Biochemist: A tryptophan stands out on the strands of this site, in a PilZ domain-containing protein from Sandaracinus amylolyticus.

The target is: MILKHPDGESAGVTQNVSLGGALIEIKDRVTFGAEVRLRLRLAPLKEDAEIPATVRWIKDGLVGVQFGSLRAKEVWAFNQMFKDAPKV

The starting minibinder is: SNSYFFLEIPASPPGEMALPILASRLPGFVVHKPEGRVRLAGRASRRRVIRAIEDLLRDMREKYRRARRANPEEAAYLKEMIRQAERLLRQLQ

Modelled complex:
Amino acid sequence: MILKHPDGESAGVTQNVSLGGALIEIKDRVTFGAEVRLRLRLAPLKEDAEIPATVRWIKDGLVGVQFGSLRAKEVWAFNQMFKDAPKV
Amino acid sequence: SNSYFFLEIPASPPGEMALPILASRLPGFVVHKPEGRVRLAGRASRRRVIRAIEDLLRDMREKYRRARRANPEEAAYLKEMIRQAERLLRQLQ
């Protein structure tokens, strides 16, 4: 995935994602409250999603972002990904 | 000794961040966001889940202490994250 922030772009790896946000591993520094855009692959979609977000957590190479408004297709894609969690 | 855990809190921006961070420290746990709520679910020992929450609380409290004067917006956000993690810990006791 790619994080687009005011100072440029950072490549990274998502560790988890939800409807409200994502936790990503990146090497570059960001600051709390920075407004960013997150480009990531959602498996049900053919194209990468680009989601506006705000930085809310920074520790040990992990950055937590809070998503802004999601498009309907992105919400649908997330719900498809999450429905595969069996309970036993 | 492993049990299925199902931890849920009201949806709020700080709470919605605390659960993904906790999930990153508990292998096999997933985060869902059903309407109005955020949920962490998975299998682990009770002791491991409690330890993960306590470790996260320690990290958040240290960040809060450093941010308290220098970054009030971050401090306020952390304070709410701490409250939600404490709520989760109480659910397990």

How do they meet?

Structural biologist: That tryptophan is the target's Trp57, and side chains from all three binder helices gather around it. The binder's strands reach toward the target's Leu19, Phe82 and Lys87. All structures and outcomes here are computed, with no experiment behind them.

Biochemist: What happens to predicted affinity when Arg25Lys/Tyr77His is introduced into the binder?

Structural biologist: It falls. Arg25 only grazes the target, but Tyr77, on the third helix, lies against the target's Phe32 and Arg56 and hydrogen-bonds to its Gln66. The smaller histidine may cover that patch poorly, though the mutant has no reliable pose to inspect.

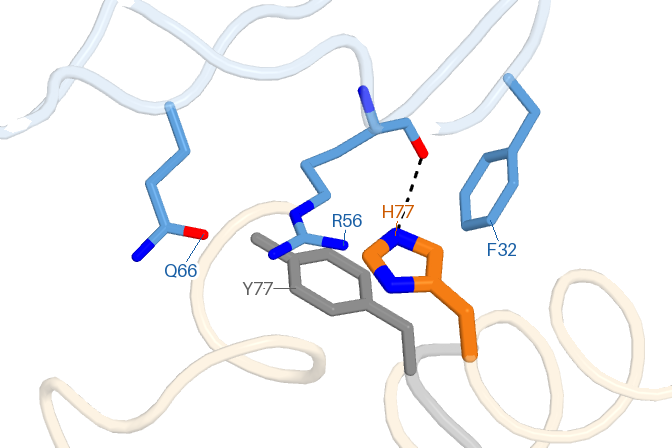
Tyr77His beside the target's Phe32, Arg56 and Gln66, with the old side chain gray, the new one orange and target residues blue. The close-ups each come from a single predicted structure, whose polar contacts are dashed; only those that persist from model to model count as bonds in the text.

Biochemist: What verdict would you give Asp59Trp/Met81Phe?

Structural biologist: Very unfavourable; predicted binding drops sharply. The binder's Asp59 rests on the target's Lys59, and its Met81 on the target's Trp57. Replacing an acid and a flexible chain with bulky rings could crowd both spots, but the docking is too uncertain to tell.

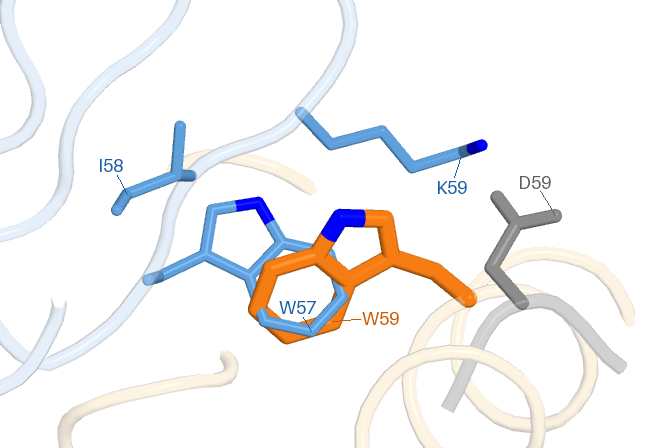
Asp59Trp, laid onto the earlier pose, with the target's Trp57, Ile58 and Lys59.

Biochemist: Does Met17Asn/Glu73Met bind more tightly than the running best?

Structural biologist: No, far less tightly in the model, with no settled pose. Met17, on the first helix, covers the target's Gly64, Val65 and Gln66, while Glu73, on the third, forms a salt bridge with the target's Arg56. Losing either the greasy cover or the charge could be costly.

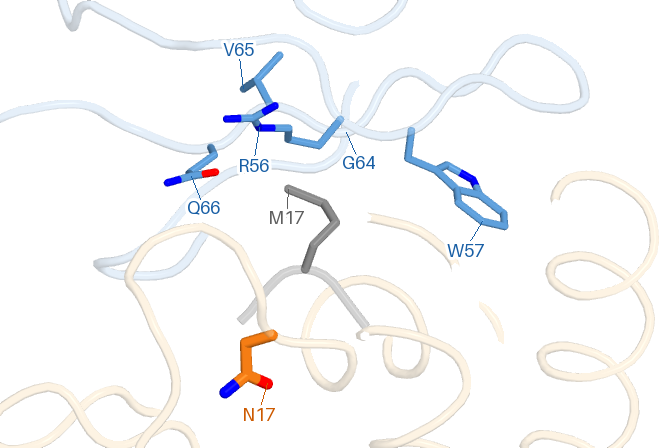
Met17Asn, laid onto the earlier pose, with the target's Trp57, Gly64, Val65 and Gln66.

Biochemist: Claim: Lys63Tyr/Glu73Tyr and the running best bind about equally. True or false?

Structural biologist: False; the mutant is predicted to bind far worse. Lys63, on the second helix, lies along the target's Trp57 and hydrogen-bonds to the backbone of its Ile58. A rigid ring may struggle to do both, and the binder's Glu73 charge goes too. No dependable complex emerges.

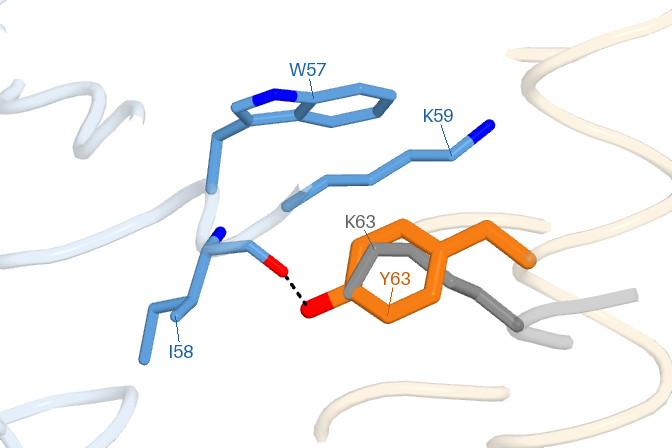
Lys63Tyr with the target's Trp57, Ile58 and Lys59.

Biochemist: How does affinity respond to Lys33Met/Glu73Tyr?

Structural biologist: The computed affinity falls. Lys33, on the second strand, leans on the target's Leu19, a contact methionine could plausibly keep. That points suspicion at the binder's Glu73, although neither mutation stands alone and the new contacts are unresolved.

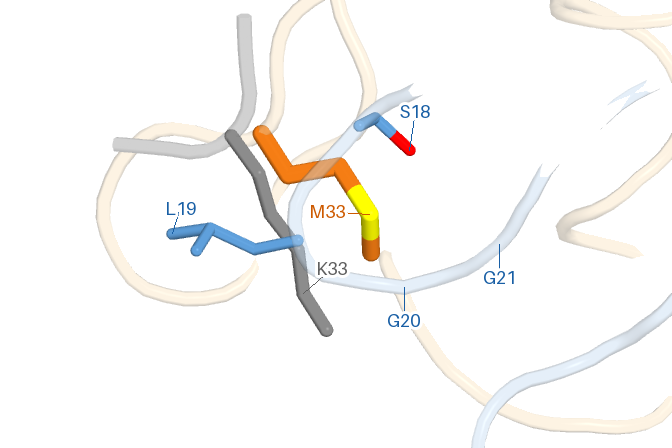
Lys33Met with the target's Ser18, Leu19, Gly20 and Gly21.

Biochemist: Your verdict on Pro13Tyr/Arg43Ile?

Structural biologist: Unfavourable; modelled binding goes down and the placement is unclear. Pro13, early in the first helix, sits against the target's Gln66, where tyrosine may be too large. Arg43, on the third strand, has no lasting target contact, so any effect there is presumably indirect.

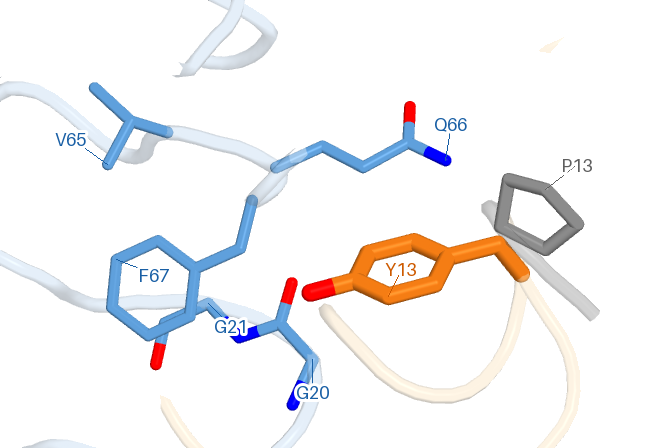
Pro13Tyr with the target's Gly20, Gly21, Val65 and Gln66.

Biochemist: Is Glu16Asp/Glu74Asp a tighter binder than the running best?

Structural biologist: No, it is predicted to be much weaker. The binder's Glu16 brushes the target's Gly20, and its Glu74 rests on the target's Phe32. Both charges survive, so shorter reach or aspartate's poorer fit in helices might matter. No trustworthy pose decides between them.

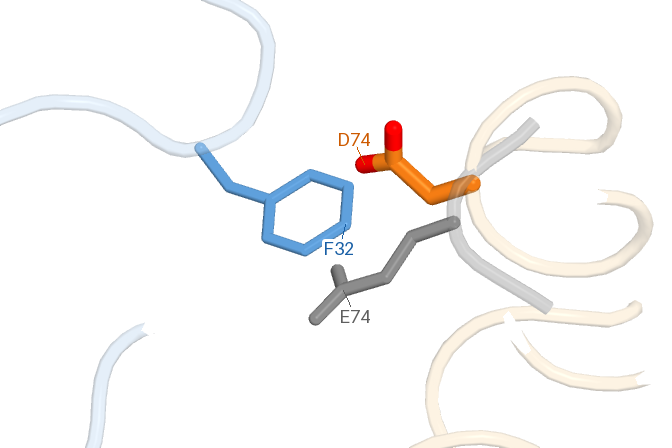
Glu74Asp with the target's Phe32.

Biochemist: Pro13Asn/Leu56Lys roughly matches the running best. True or false?

Structural biologist: False; computed binding is far worse, with no firm docking. Leu56, on the second helix, is part of the nonpolar lining around the target's Trp57. Lysine would bring a charge into that lining, while asparagine changes the binder's contact with the target's Gln66.

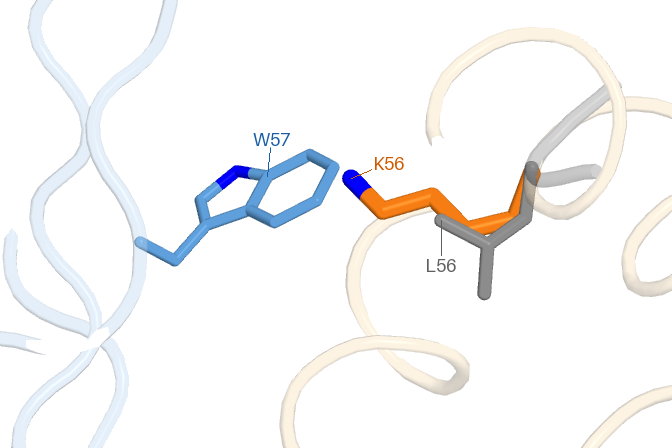
Leu56Lys with the target's Trp57.

Biochemist: What does Ser24Asp/Glu74Gln do to affinity?

Structural biologist: Predicted affinity declines. Ser24, on the first helix, skims the target's Asn16, Leu23 and Leu62, and those leucines would be poor company for an acid. Glutamine keeps the length of the binder's Glu74 but removes its charge. Without a secure pose, either could be responsible.

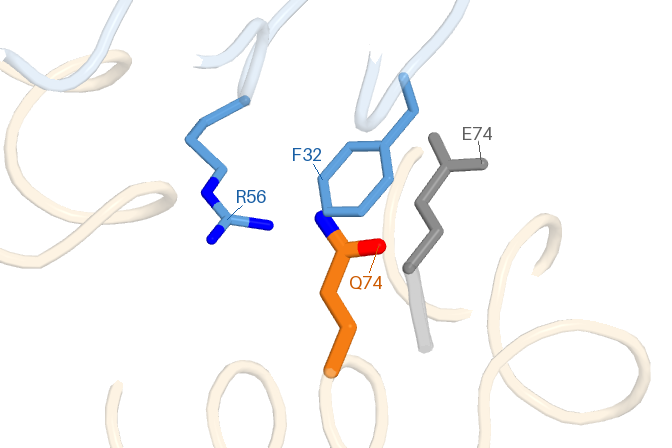
Glu74Gln, laid onto the earlier pose, with the target's Phe32 and Arg56.

Biochemist: How would you judge Tyr4Phe/Leu56Glu?

Structural biologist: Unfavourable; expected binding goes down. Tyr4, on the first strand, meets the target's Lys87, and phenylalanine preserves its ring. Putting an acid against the target's Trp57 seems the likelier problem, though the mutant's arrangement is uncertain.

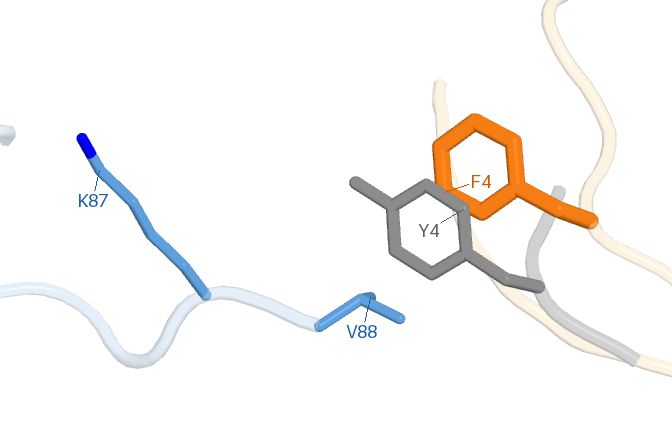
Tyr4Phe with the target's Lys87 and Val88.

Biochemist: Does Leu56Ile/Asp59Ser hold the target more tightly?

Structural biologist: No, far less tightly by prediction, and it finds no convincing pose. Isoleucine stays nonpolar beside the target's Trp57 but branches nearer the backbone, while serine removes the acid beside the target's Lys59. Shape, charge or both may matter along this helix.

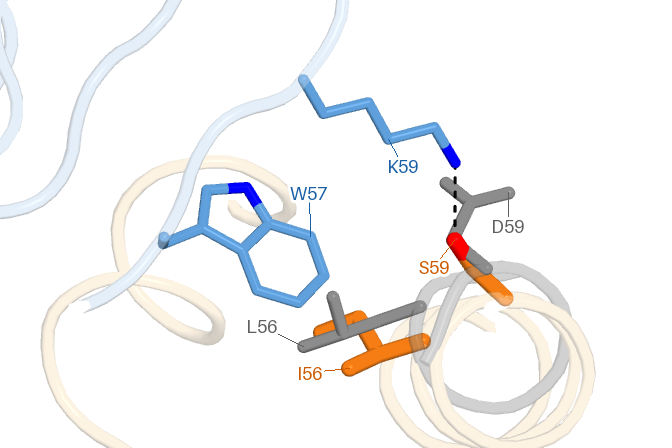
Leu56Ile and Asp59Ser with the target's Trp57 and Lys59.

Biochemist: Claim: Ala23Leu/Ser24Asp binds about as well as the running best.

Structural biologist: False; it binds worse in the model. Both small binder residues just reach the target's Asn16, and larger ones may not fit. Ser24Asp now appears in two weaker mutants, but it is never alone and neither has a clear pose.

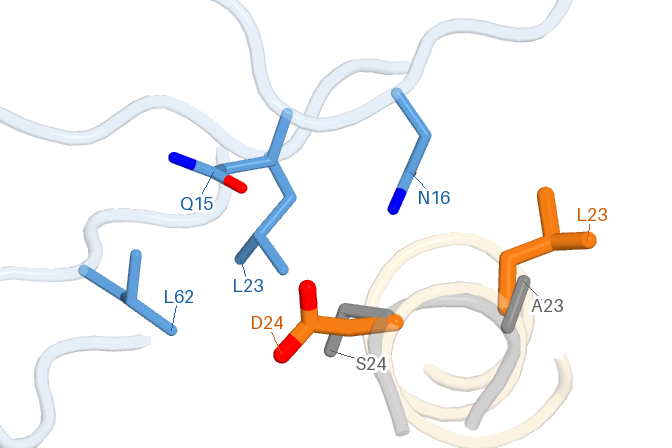
Ala23Leu and Ser24Asp with the target's Gln15, Asn16, Leu23 and Leu62.

Biochemist: What becomes of affinity with Pro13Gly/His32Ser?

Structural biologist: Predicted affinity holds steady. The smaller residues give up the binder's Pro13 contact with the target's Gln66 and its His32 contact with the target's Phe82. The binder's Lys63 also leaves the target's Lys59, and its Tyr77 loses the hydrogen bond to the target's Gln66. These contacts seem dispensable, but with no gain, the starting design remains the running best.

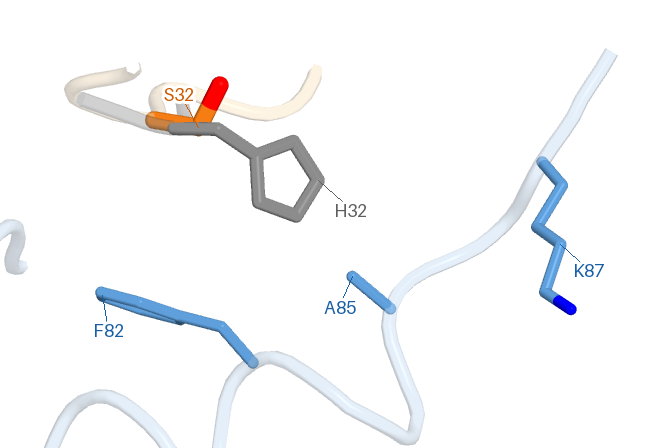
His32Ser with the target's Phe82, Ala85 and Lys87.

Biochemist: And the verdict on Pro13Ala/Glu73Asp?

Structural biologist: Strongly unfavourable; computed binding drops steeply, leaving the pose in doubt. Since glycine was tolerated at the binder's position 13, I suspect the shortened acid, which may reach the target's Arg56 and Phe32 less well. That remains an inference.

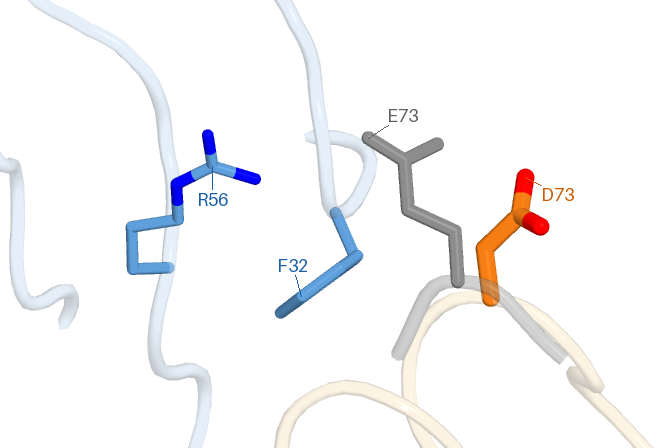
Glu73Asp with the target's Phe32 and Arg56.

Biochemist: Does Tyr4Gln/Glu74Val bind more tightly than the running best?

Structural biologist: No, much less tightly in the prediction. Glutamine removes the binder's ring beside the target's Lys87. Valine is shorter than glutamate and less suited to a helix, so it may meet the target's Phe32 poorly. There is no credible pose to confirm this.

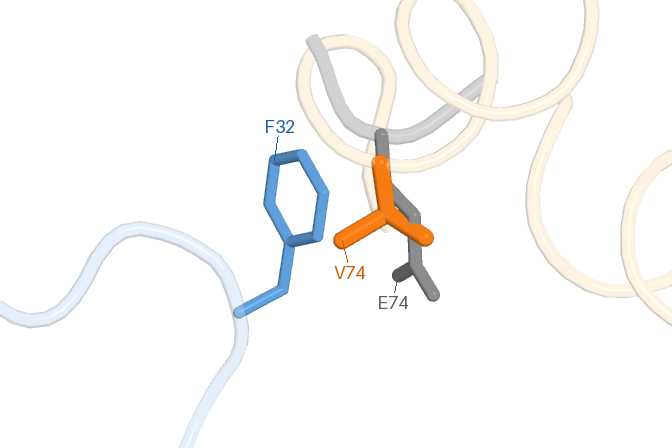
Glu74Val, laid onto the earlier pose, with the target's Phe32.

Biochemist: True or false: Ile9Met/Pro20Leu and the running best bind about equally?

Structural biologist: False; the mutant is predicted to bind far better and becomes the running best. The binder's Pro20 offered a backbone hydrogen bond to the target's Asn16. Leu20 keeps it and also nestles against the target's Asn16, Val17, Gly21 and Ala22. Nearby, the binder's Glu16 settles onto the target's Gly20, gaining hydrogen bonds to that backbone and to the target's Ser18, while the binder's Tyr77 loses its bond to the target's Gln66.

Leucine probably fills space that proline left open, and may regularize the first helix. Position 9, on the binder's first strand, has no steady target contact before or after, but Ile9Met could contribute indirectly.

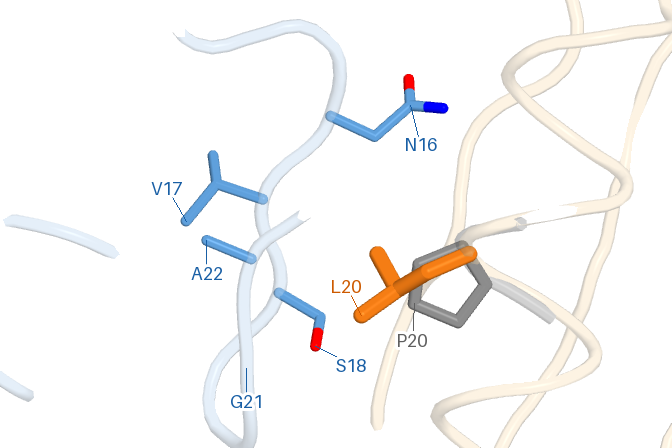
Pro20Leu with the target's Asn16, Val17, Ser18, Gly21 and Ala22.

Biochemist: What happens to affinity when Phe29Ser/Lys33Ile is added to that design?

Structural biologist: Predicted affinity rises, and this mutant becomes the running best. Neither new residue holds a target contact, and the binder's position 33 actually leaves the target's Leu19. Instead, the binder's His32 meets that leucine, its Val30 replaces its Val31 against the target's Ser18, and its Ala23 rests on the target's Asn16. The binder's Tyr4 loses a contact with the target's Val88. The second strand may be reseating, though these exchanges do not clearly explain the gain.

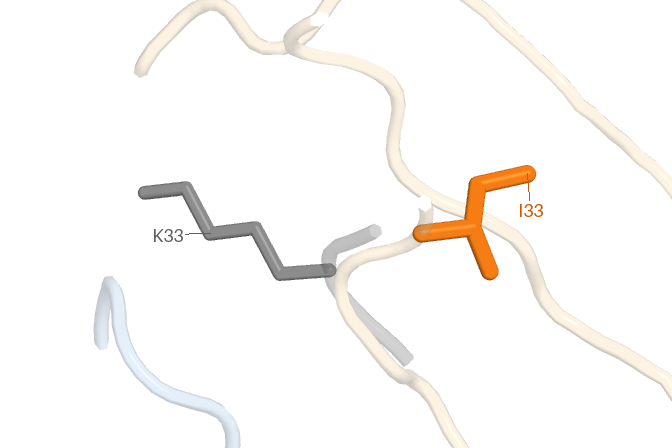
Lys33Ile, with the old binder laid onto the new pose and no target residue close enough to be drawn.

Biochemist: Which design comes out best overall?

Structural biologist: The one carrying Ile9Met/Pro20Leu/Phe29Ser/Lys33Ile. It has a confidently modelled interface and is predicted to bind far better than the start.

Its sequence is: SNSYFFLEMPASPPGEMALLILASRLPGSVVHIPEGRVRLAGRASRRRVIRAIEDLLRDMREKYRRARRANPEEAAYLKEMIRQAERLLRQLQ

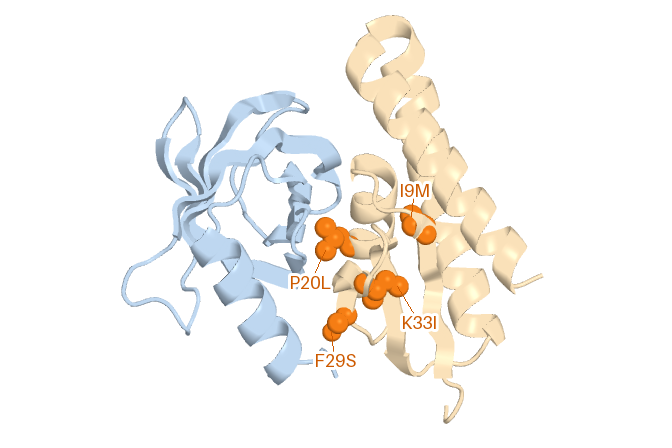
The whole final complex, with the target pale blue, the binder pale orange and side chains that differ from the start as orange spheres.

Biochemist: So what does this target want from a binder?

Structural biologist: The predictions favor a nonpolar cradle for the target's Trp57, built from the binder's Met17, Ile21, Leu56, Met60, Leu78 and Met81. At its rim, the binder's Lys63 bonds to the target's Ile58 backbone and its Asp59 meets the target's Lys59. The binder's Glu74 and Tyr77 cover the target's Phe32.

Along the target's stretch from Asn16 to Ala22, they favor a leucine at binder position 20, a long acid at 16 for hydrogen bonding, and small residues at 23 and 24, with the binder's Val30 and His32 alongside. Contact with the target's Phe82 looks optional.

They disfavor charge or altered branching at binder position 56, a polar residue at 17, bulky rings at 59, 63 and 81, and replacement of Glu73 or Glu74, although the Glu73 salt bridge is not among the final steady contacts. Every mutation came paired with another, so each single-position preference is an inference.